Engineer: A phenylalanine sits among acidic neighbours on one helix of our target, a putative secreted protein from Flavobacteriales. The target's sequence is: MAKNMLRYKLMREENEEYLDAANNNDLVEVADALGDMLYILCGTIIEHGLQHKIEEVFDEIQRSNMSKLGANGQPIYREDGKVLKGPNYFKPNIEAILEK

The starting minibinder, our first parent, is: MSEEEKDLASMMRAAAKALRIAAPGMPPEELREPIRAVLEIVMFAFAHQLGITDPKEIEEFYELVEETVDEMIEEFKKEDQ

Backbone model:
């Protein structure tokens, strides 16, 4: 529990720093925040013991994301730009990857 | 490869693939330097989280970064064919 809260706190703090930098048009601080986010993400992957499987997990997530495409092979967009789930969408099967 | 190197390679390969997807249409060779930069961050985060400070191990991780960059660029080129 304590380590999950630490990982969450690190992510939250860095996300807040990103938003402040972006709202101030401070590209140097945006770059710094994005680099720190990547560092924190990698550490969180390792904290959960996912480092050996993360490539396979990413591939499955990407396969699922590509299944959001509509019948014509193109994304379906909501008015705010969010990609909607097309008729052939399937959820990623992460459990199978982790059981290997 | 050691189990640590296998774990680091898994993280680096995922990061490289994410960069490729985020930059659609960019030729693979143009991704080389951005990928190298990100993979070095992954390597530093990996070493930090695991408490790895031995200079010889860090040098081996740098070699793995370069190998992984070359492998991913070649893999991306083949996918474009």
């Amino acid at each position: 529990m304590a380590k999950n809260m630490l990982r969450y706190k690190l992510m939250r703090e860095e996300n807040e720093e990103y938003l402040d930098a972006a709202n101030n048009n401070d590209l140097v601080e945006v770059a710094d925040a994005l680099g720190d986010m990547l560092y924190i993400l990698c550490g969180t992957i390792i904290e959960h013991g996912l480092q050996h499987k993360i490539e396979e997990v990413f591939d499955e997530i990407q396969r699922s994301n590509m299944s959001k495409l509509g019948a014509n092979g193109q994304p379906i967009y909501r008015e705010d730009g969010k990609v909607l789930k097309g008729p052939n969408y399937f959820k990623p099967n992460i459990e199978a990857i982790l059981e290997k | 490869m050691s189990e640590e190197e296998k774990d680091l390679a898994s993280m680096m390969r995922a990061a490289a693939k994410a960069l490729r997807i985020a930059a659609p249409g960019m030729p693979p060779e143009e991704l080389r330097e951005p990928i190298r930069a990100v993979l070095e961050i992954v390597m530093f985060a990996f070493a930090h989280q695991l408490g790895i400070t031995d200079p010889k191990e860090i040098e081996e991780f740098y070699e793995l970064v370069e190998e992984t960059v070359d492998e991913m660029i070649e893999e991306f080129k083949k996918e474009d064919q």

Analyst: The models give that binder no reliable placement. Every structure here is computed, so each effect on binding is a prediction, not a measurement.

Engineer: If we make Lys17→Asp/Gln49→Arg in the binder, do we lose affinity?

Analyst: Yes, predicted affinity falls. The swaps reverse a charge on the first helix and add one on the second, but neither design docks convincingly, so contacts cannot explain the drop.

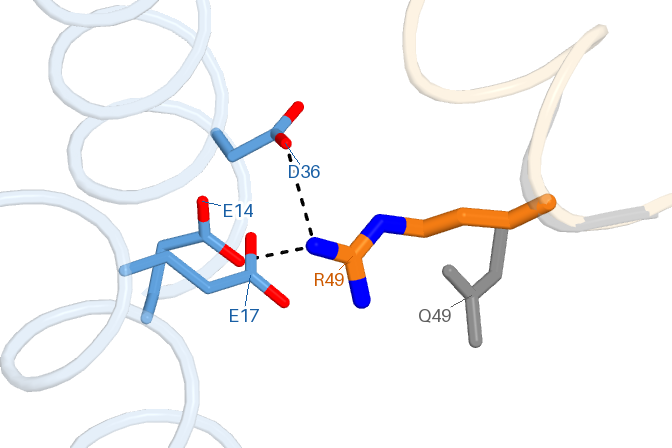
Gln49→Arg near target Glu14, Glu17 and Asp36, with the old binder laid onto the new pose, the old side chain gray, the new orange and target residues blue. Only one of the repeated predictions is pictured each time, with dashes for its possible hydrogen bonds; the discussion ignores those that don't recur across predictions.

Engineer: What consequence does Ala14→Val/Val38→Ala have for binding?

Analyst: Predicted binding becomes stronger, and this becomes the parent. A definite pose appears, with Val14 on the first helix against target Ile54, Glu55 and Phe58, and Ala38 on the second grazing target Leu38. Added hydrophobic bulk at 14 may help, as may trimming 38.

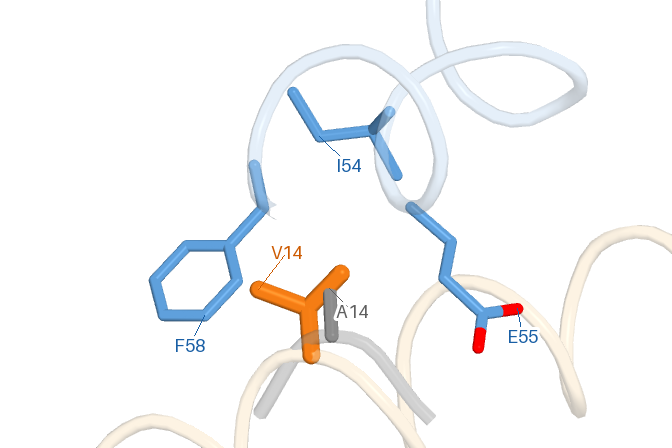
Ala14→Val beside target Ile54, Glu55 and Phe58.

Engineer: Is complex formation favoured or disfavoured by Ala45→Gly/Phe46→Leu?

Analyst: Strongly disfavoured in the models, and the pose dissolves. The parent's Ala45 rests on target Tyr39, and its Phe46 on target Ile46. Both swaps remove packing surface, and glycine may also loosen the second helix.

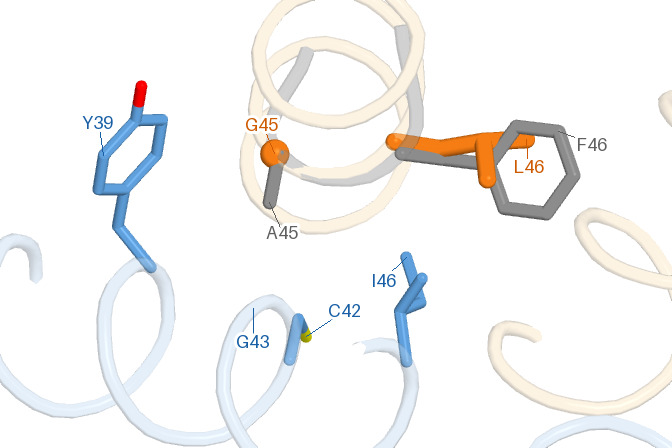
Ala45→Gly/Phe46→Leu with target Tyr39, Cys42, Gly43 and Ile46.

Engineer: Does Glu4→Asp/Gln49→Glu/Glu63→Lys cost affinity?

Analyst: No, predicted affinity is about level, and the parent stays. Gln49 lies against target Gly43 and Ile46 and hydrogen-bonds to target Glu47. Glutamate keeps the packing and forms a salt bridge with target Arg7, but brings a like charge near Glu47, so the effects may cancel. Positions 4 and 63 make no lasting contact.

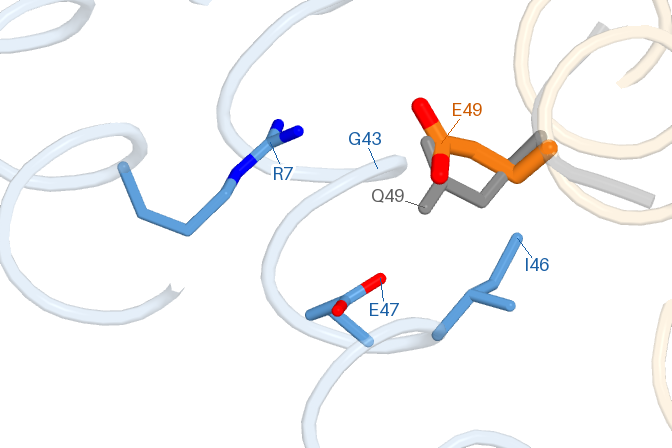
Gln49→Glu among target Arg7, Gly43, Ile46 and Glu47.

Engineer: What does Val14→Gln/Phe46→Leu do to binding?

Analyst: Predicted binding becomes much weaker, with no dependable pose. A polar amide probably suits target Ile54 and Phe58 less than valine does. But the ring against target Ile46 is gone again, so either swap could be responsible.

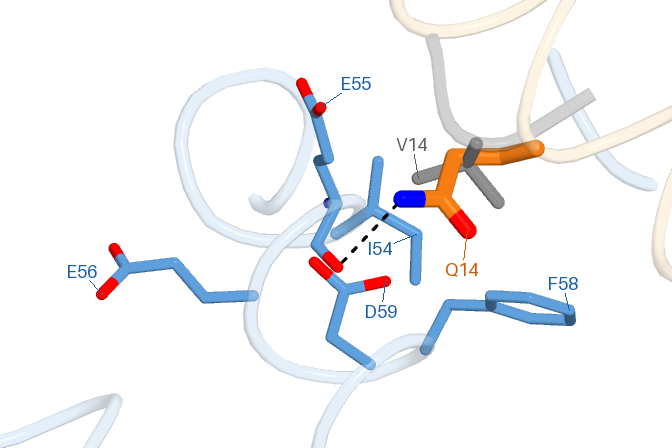
Val14→Gln near target Ile54, Glu55 and Phe58.

Engineer: Is the complex favoured by Ala38→Met/Phe46→Tyr/Gln49→Thr?

Analyst: It is predicted to be disfavoured, and the placement becomes uncertain. Methionine might crowd target Leu38, tyrosine brings a hydroxyl near target Ile46, and threonine is probably too short to reach target Glu47. We cannot separate these effects.

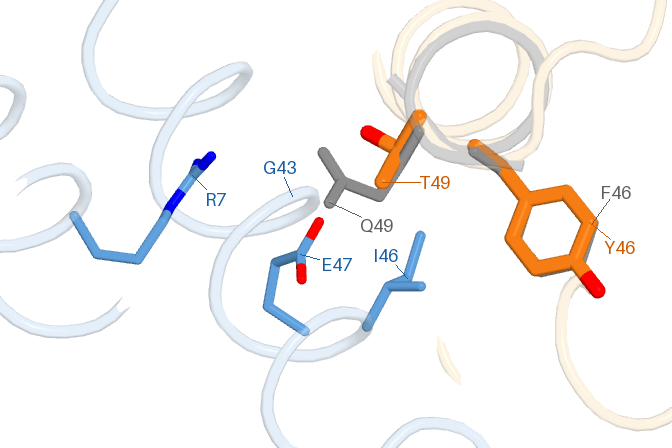
Gln49→Thr/Phe46→Tyr with target Arg7, Gly43, Ile46 and Glu47.

Engineer: If we make Phe44→Ala, do we lose affinity?

Analyst: No, we gain predicted affinity, and Ala44 joins the parent. Either side chain only brushes target Tyr39, so the contacts do not explain the gain. Perhaps removing the ring lets the second helix settle better.

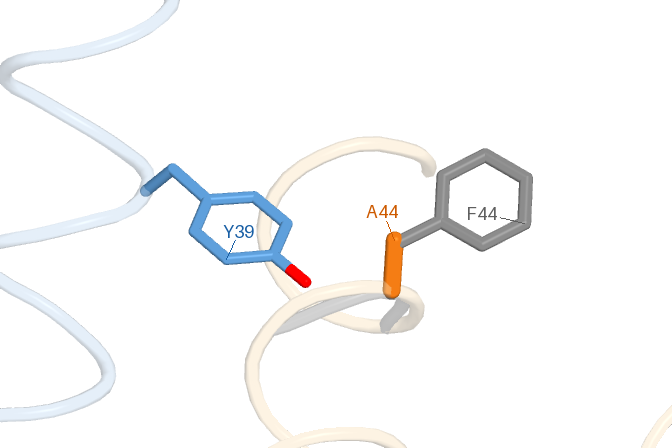
Phe44→Ala beside target Tyr39.

Engineer: What consequence does Arg13→Thr/Ile21→Thr have?

Analyst: Predicted binding becomes weaker. Thr13 still touches target Glu55 but cannot form arginine's salt bridge. Ile21 meets target Phe58 and Gln62, whereas the smaller, more polar Thr21 only skims Gln62. Both losses on the first helix plausibly matter.

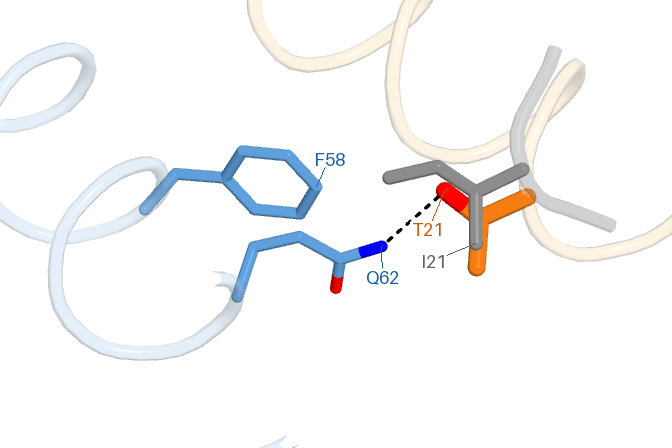
Ile21→Thr with target Phe58 and Gln62.

Engineer: Is complex formation favoured or disfavoured by Ser10→Trp/Arg13→Lys?

Analyst: Heavily disfavoured in the prediction, with no settled pose. Ser10 sits just within reach of target Gln51 and Glu55, where tryptophan may not fit. Lysine keeps the positive charge, though it may pair with Glu55 less well than arginine.

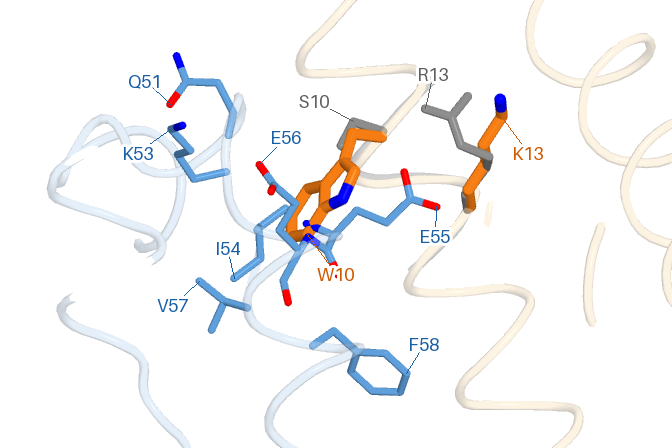
Ser10→Trp/Arg13→Lys laid onto the parent's pose, near target Gln51, Ile54, Glu55 and Phe58.

Engineer: Do we lose affinity with Ser10→Thr?

Analyst: No, predicted affinity is roughly kept. Threonine's extra methyl turns a glancing contact with target Glu55 into a fuller one, without evident benefit. The parent retains serine.

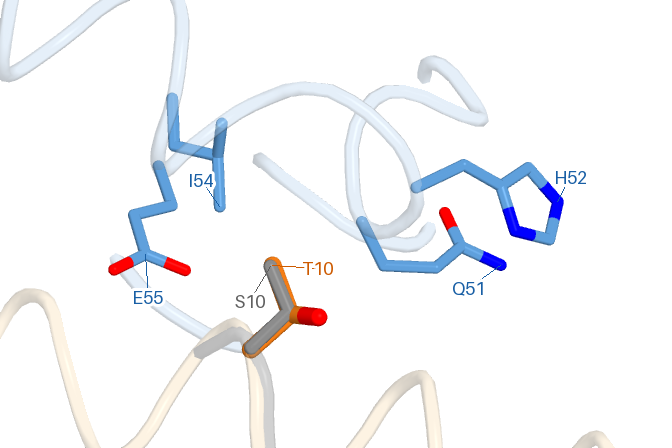
Ser10→Thr with target Gln51, His52, Ile54 and Glu55.

Engineer: How does Arg13→Leu/Ile41→Leu affect binding?

Analyst: Predicted binding becomes far weaker, and docking is unreliable. Leu13 cannot form the salt bridge to target Glu55, but the Thr13 variant held a pose without it. So reshaping Ile41, which nestles against target Leu38 and Tyr39, may also contribute.

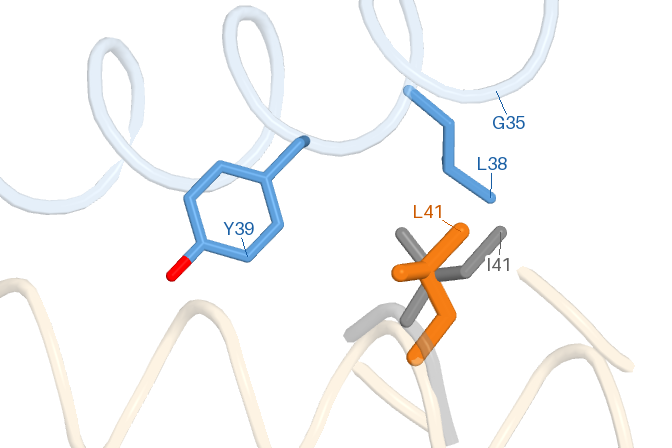
Ile41→Leu near target Gly35, Leu38 and Tyr39.

Engineer: Does Ile41→Phe/Val42→Tyr/Gln49→Thr favour the complex?

Analyst: The models disfavour it sharply and find no trustworthy pose. Ile41 and Val42 already meet target Leu38, Tyr39 and Cys42, so two rings may overfill that space. The swap at 49 also removes the amide that bonds to target Glu47.

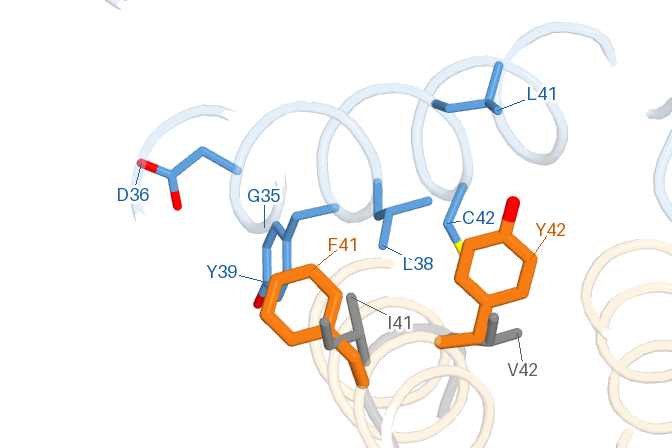
Ile41→Phe/Val42→Tyr near target Leu38, Tyr39, Leu41 and Cys42.

Engineer: If we make Val14→Phe/Tyr62→Glu, does affinity fall?

Analyst: No, predicted affinity rises, and both swaps enter the parent. Phe14 keeps valine's contacts with target Ile54 and Phe58 and reaches on to target Leu41 and Ile45. Binder Ser10 now touches target His52 and hydrogen-bonds to the target backbone. Position 62, on the third helix, stays off the interface, so better hydrophobic filling at 14 is the likelier cause, though it is not isolated.

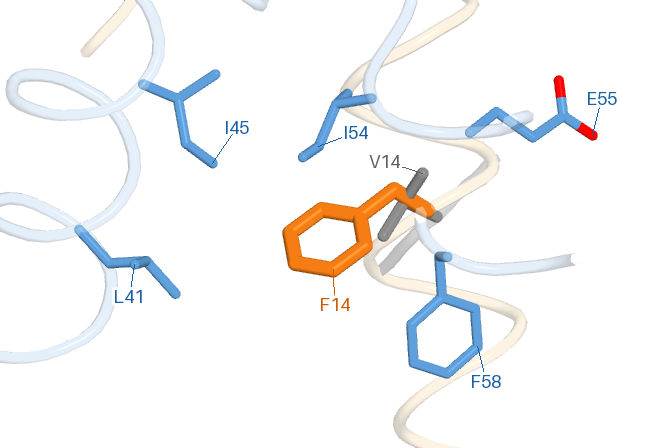
Val14→Phe among target Leu41, Ile45, Ile54, Glu55 and Phe58.

Engineer: What consequence does Ser10→Thr/Ile21→Val/Glu63→Arg have?

Analyst: Predicted binding becomes stronger, and all three carry forward. Thr10 gives up serine's backbone hydrogen bonds and lies against target His52 and Glu55. Val21 keeps target Phe58 and Gln62, and Arg63 has no stable partner on the target. Elsewhere, binder Phe14 gains target Glu55 while binder Met11 loses target Ile54. These shifts do not clearly explain the gain, and Thr10 alone was neutral in an earlier parent.

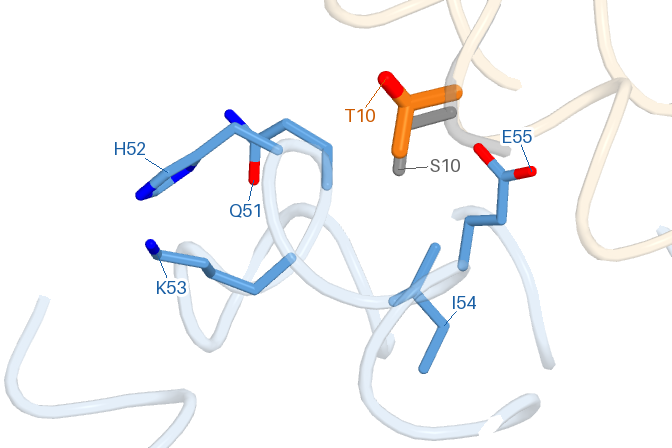
Ser10→Thr beside target Gln51, His52, Ile54 and Glu55.

Engineer: Is complex formation favoured or disfavoured by Asp7→Asn/Phe14→Leu?

Analyst: Strongly disfavoured in the models. Asn7 keeps aspartate's contacts with target Gln51 and His52. Leu14 holds target Ile54 and Phe58 but loses Ile45 and Glu55, which suggests that hydrophobicity without the ring's reach falls short.

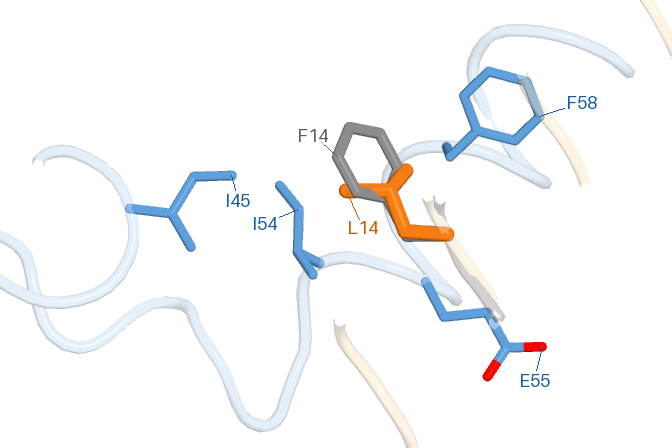
Phe14→Leu with target Ile45, Ile54, Glu55 and Phe58.

Engineer: Do we lose affinity with Phe46→Trp/Gln49→Asn?

Analyst: Yes, predicted affinity falls. Trp46 keeps target Ile46 and adds target Gln51. The shorter Asn49 also keeps Ile46, but loses target Gly43 and the hydrogen bond to Glu47. That loss may outweigh the added contact, or the larger ring may itself fit poorly.

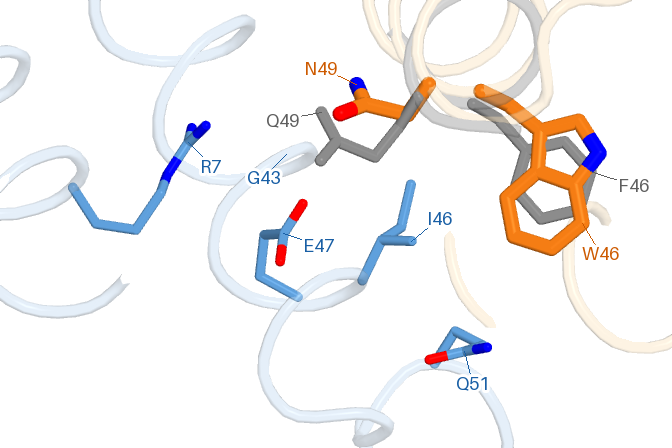
Gln49→Asn/Phe46→Trp with target Gly43, Ile46, Glu47 and Gln51.

Engineer: What does Met43→Lys/Val69→Thr/Glu79→Ala do to binding?

Analyst: Very little; predicted binding is about unchanged, and the parent stays. Position 43 on the second helix and positions 69 and 79 on the third make no persistent target contact before or after, which probably explains the tolerance.

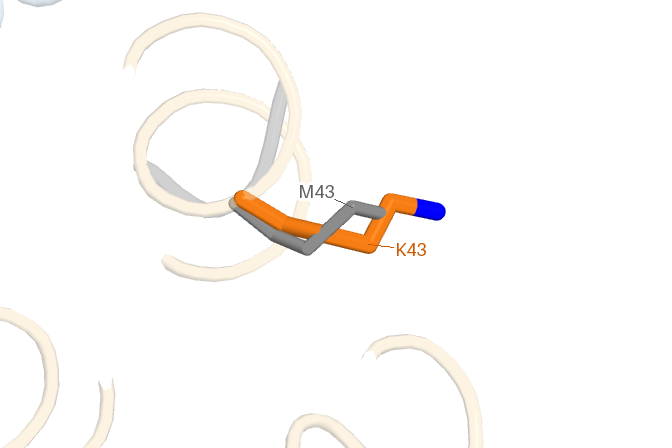
Met43→Lys, with no target residue close enough to draw.

Engineer: Is the complex favoured by Asp7→Asn/Ile41→Val/His48→Glu?

Analyst: It is predicted to be disfavoured. Asn7 and Val41 keep their partners, and Glu48 adds a hydrogen bond to target Tyr39, which histidine simply leans on. The contacts leave the decline unexplained. Valine may fill the space by target Leu38 and Tyr39 less fully, or the altered charges may matter.

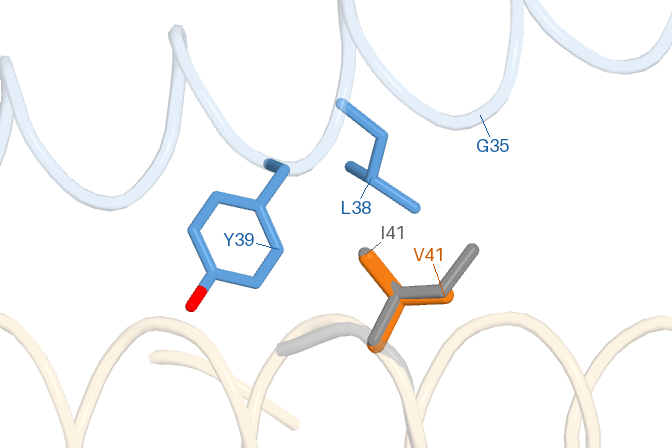
Ile41→Val near target Gly35, Leu38 and Tyr39.

Engineer: If we make Glu66→Asp/Glu79→Ala, do we lose affinity?

Analyst: No, predicted affinity is essentially kept. Both third-helix positions remain out of steady contact with the target, and neither swap is adopted.

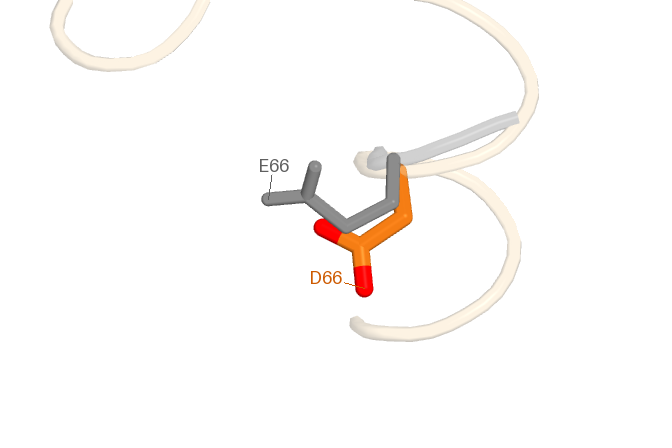
Glu66→Asp, with no target residue near enough to show.

Engineer: Which design is best overall?

Analyst: The one carrying Ser10→Thr/Ala14→Phe/Ile21→Val/Val38→Ala/Phe44→Ala/Tyr62→Glu/Glu63→Arg relative to the start. It is predicted to bind far better, with a well-defined interface. Its sequence is: MSEEEKDLATMMRFAAKALRVAAPGMPPEELREPIRAALEIVMAAFAHQLGITDPKEIEEFERLVEETVDEMIEEFKKEDQ

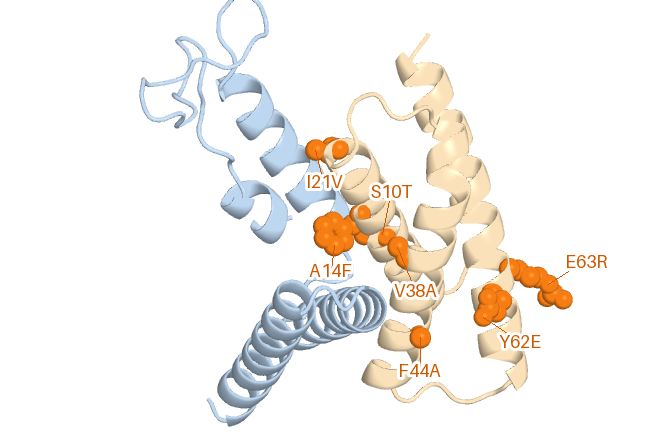
The final complex, with the target pale blue, the binder pale orange and side chains that differ from the start as orange spheres.

Engineer: What does this target want from a binder?

Analyst: The predictions favour two helices presenting a hydrophobic face with polar edges. On the first, Phe14 reaches target Ile45, Ile54 and Phe58, supported by Met11 against target Cys42, Ile45 and Ile46, and by Ala18 and Val21 against Phe58. Arg13 supplies a positive charge for target Glu55, and Lys17 for both Glu55 and Asp59. Asp7 and a small residue at 10 sit by target His52.

On the second helix, the models favour Ile41, Val42, Ala45 and His48 along target Leu38, Tyr39 and Cys42, with Phe46 and Leu50 over target Ile46. Position 49 suits a polar side chain as long as glutamine, and 38 and 44 do well as alanine.

They favour avoiding bulky rings at 10, 41 and 42, polar or smaller replacements for Phe14, glycine at 45, replacement of Phe46, shortening at 49 and loss of the charge at 13. Those cautions come from combined swaps, so each is an inference.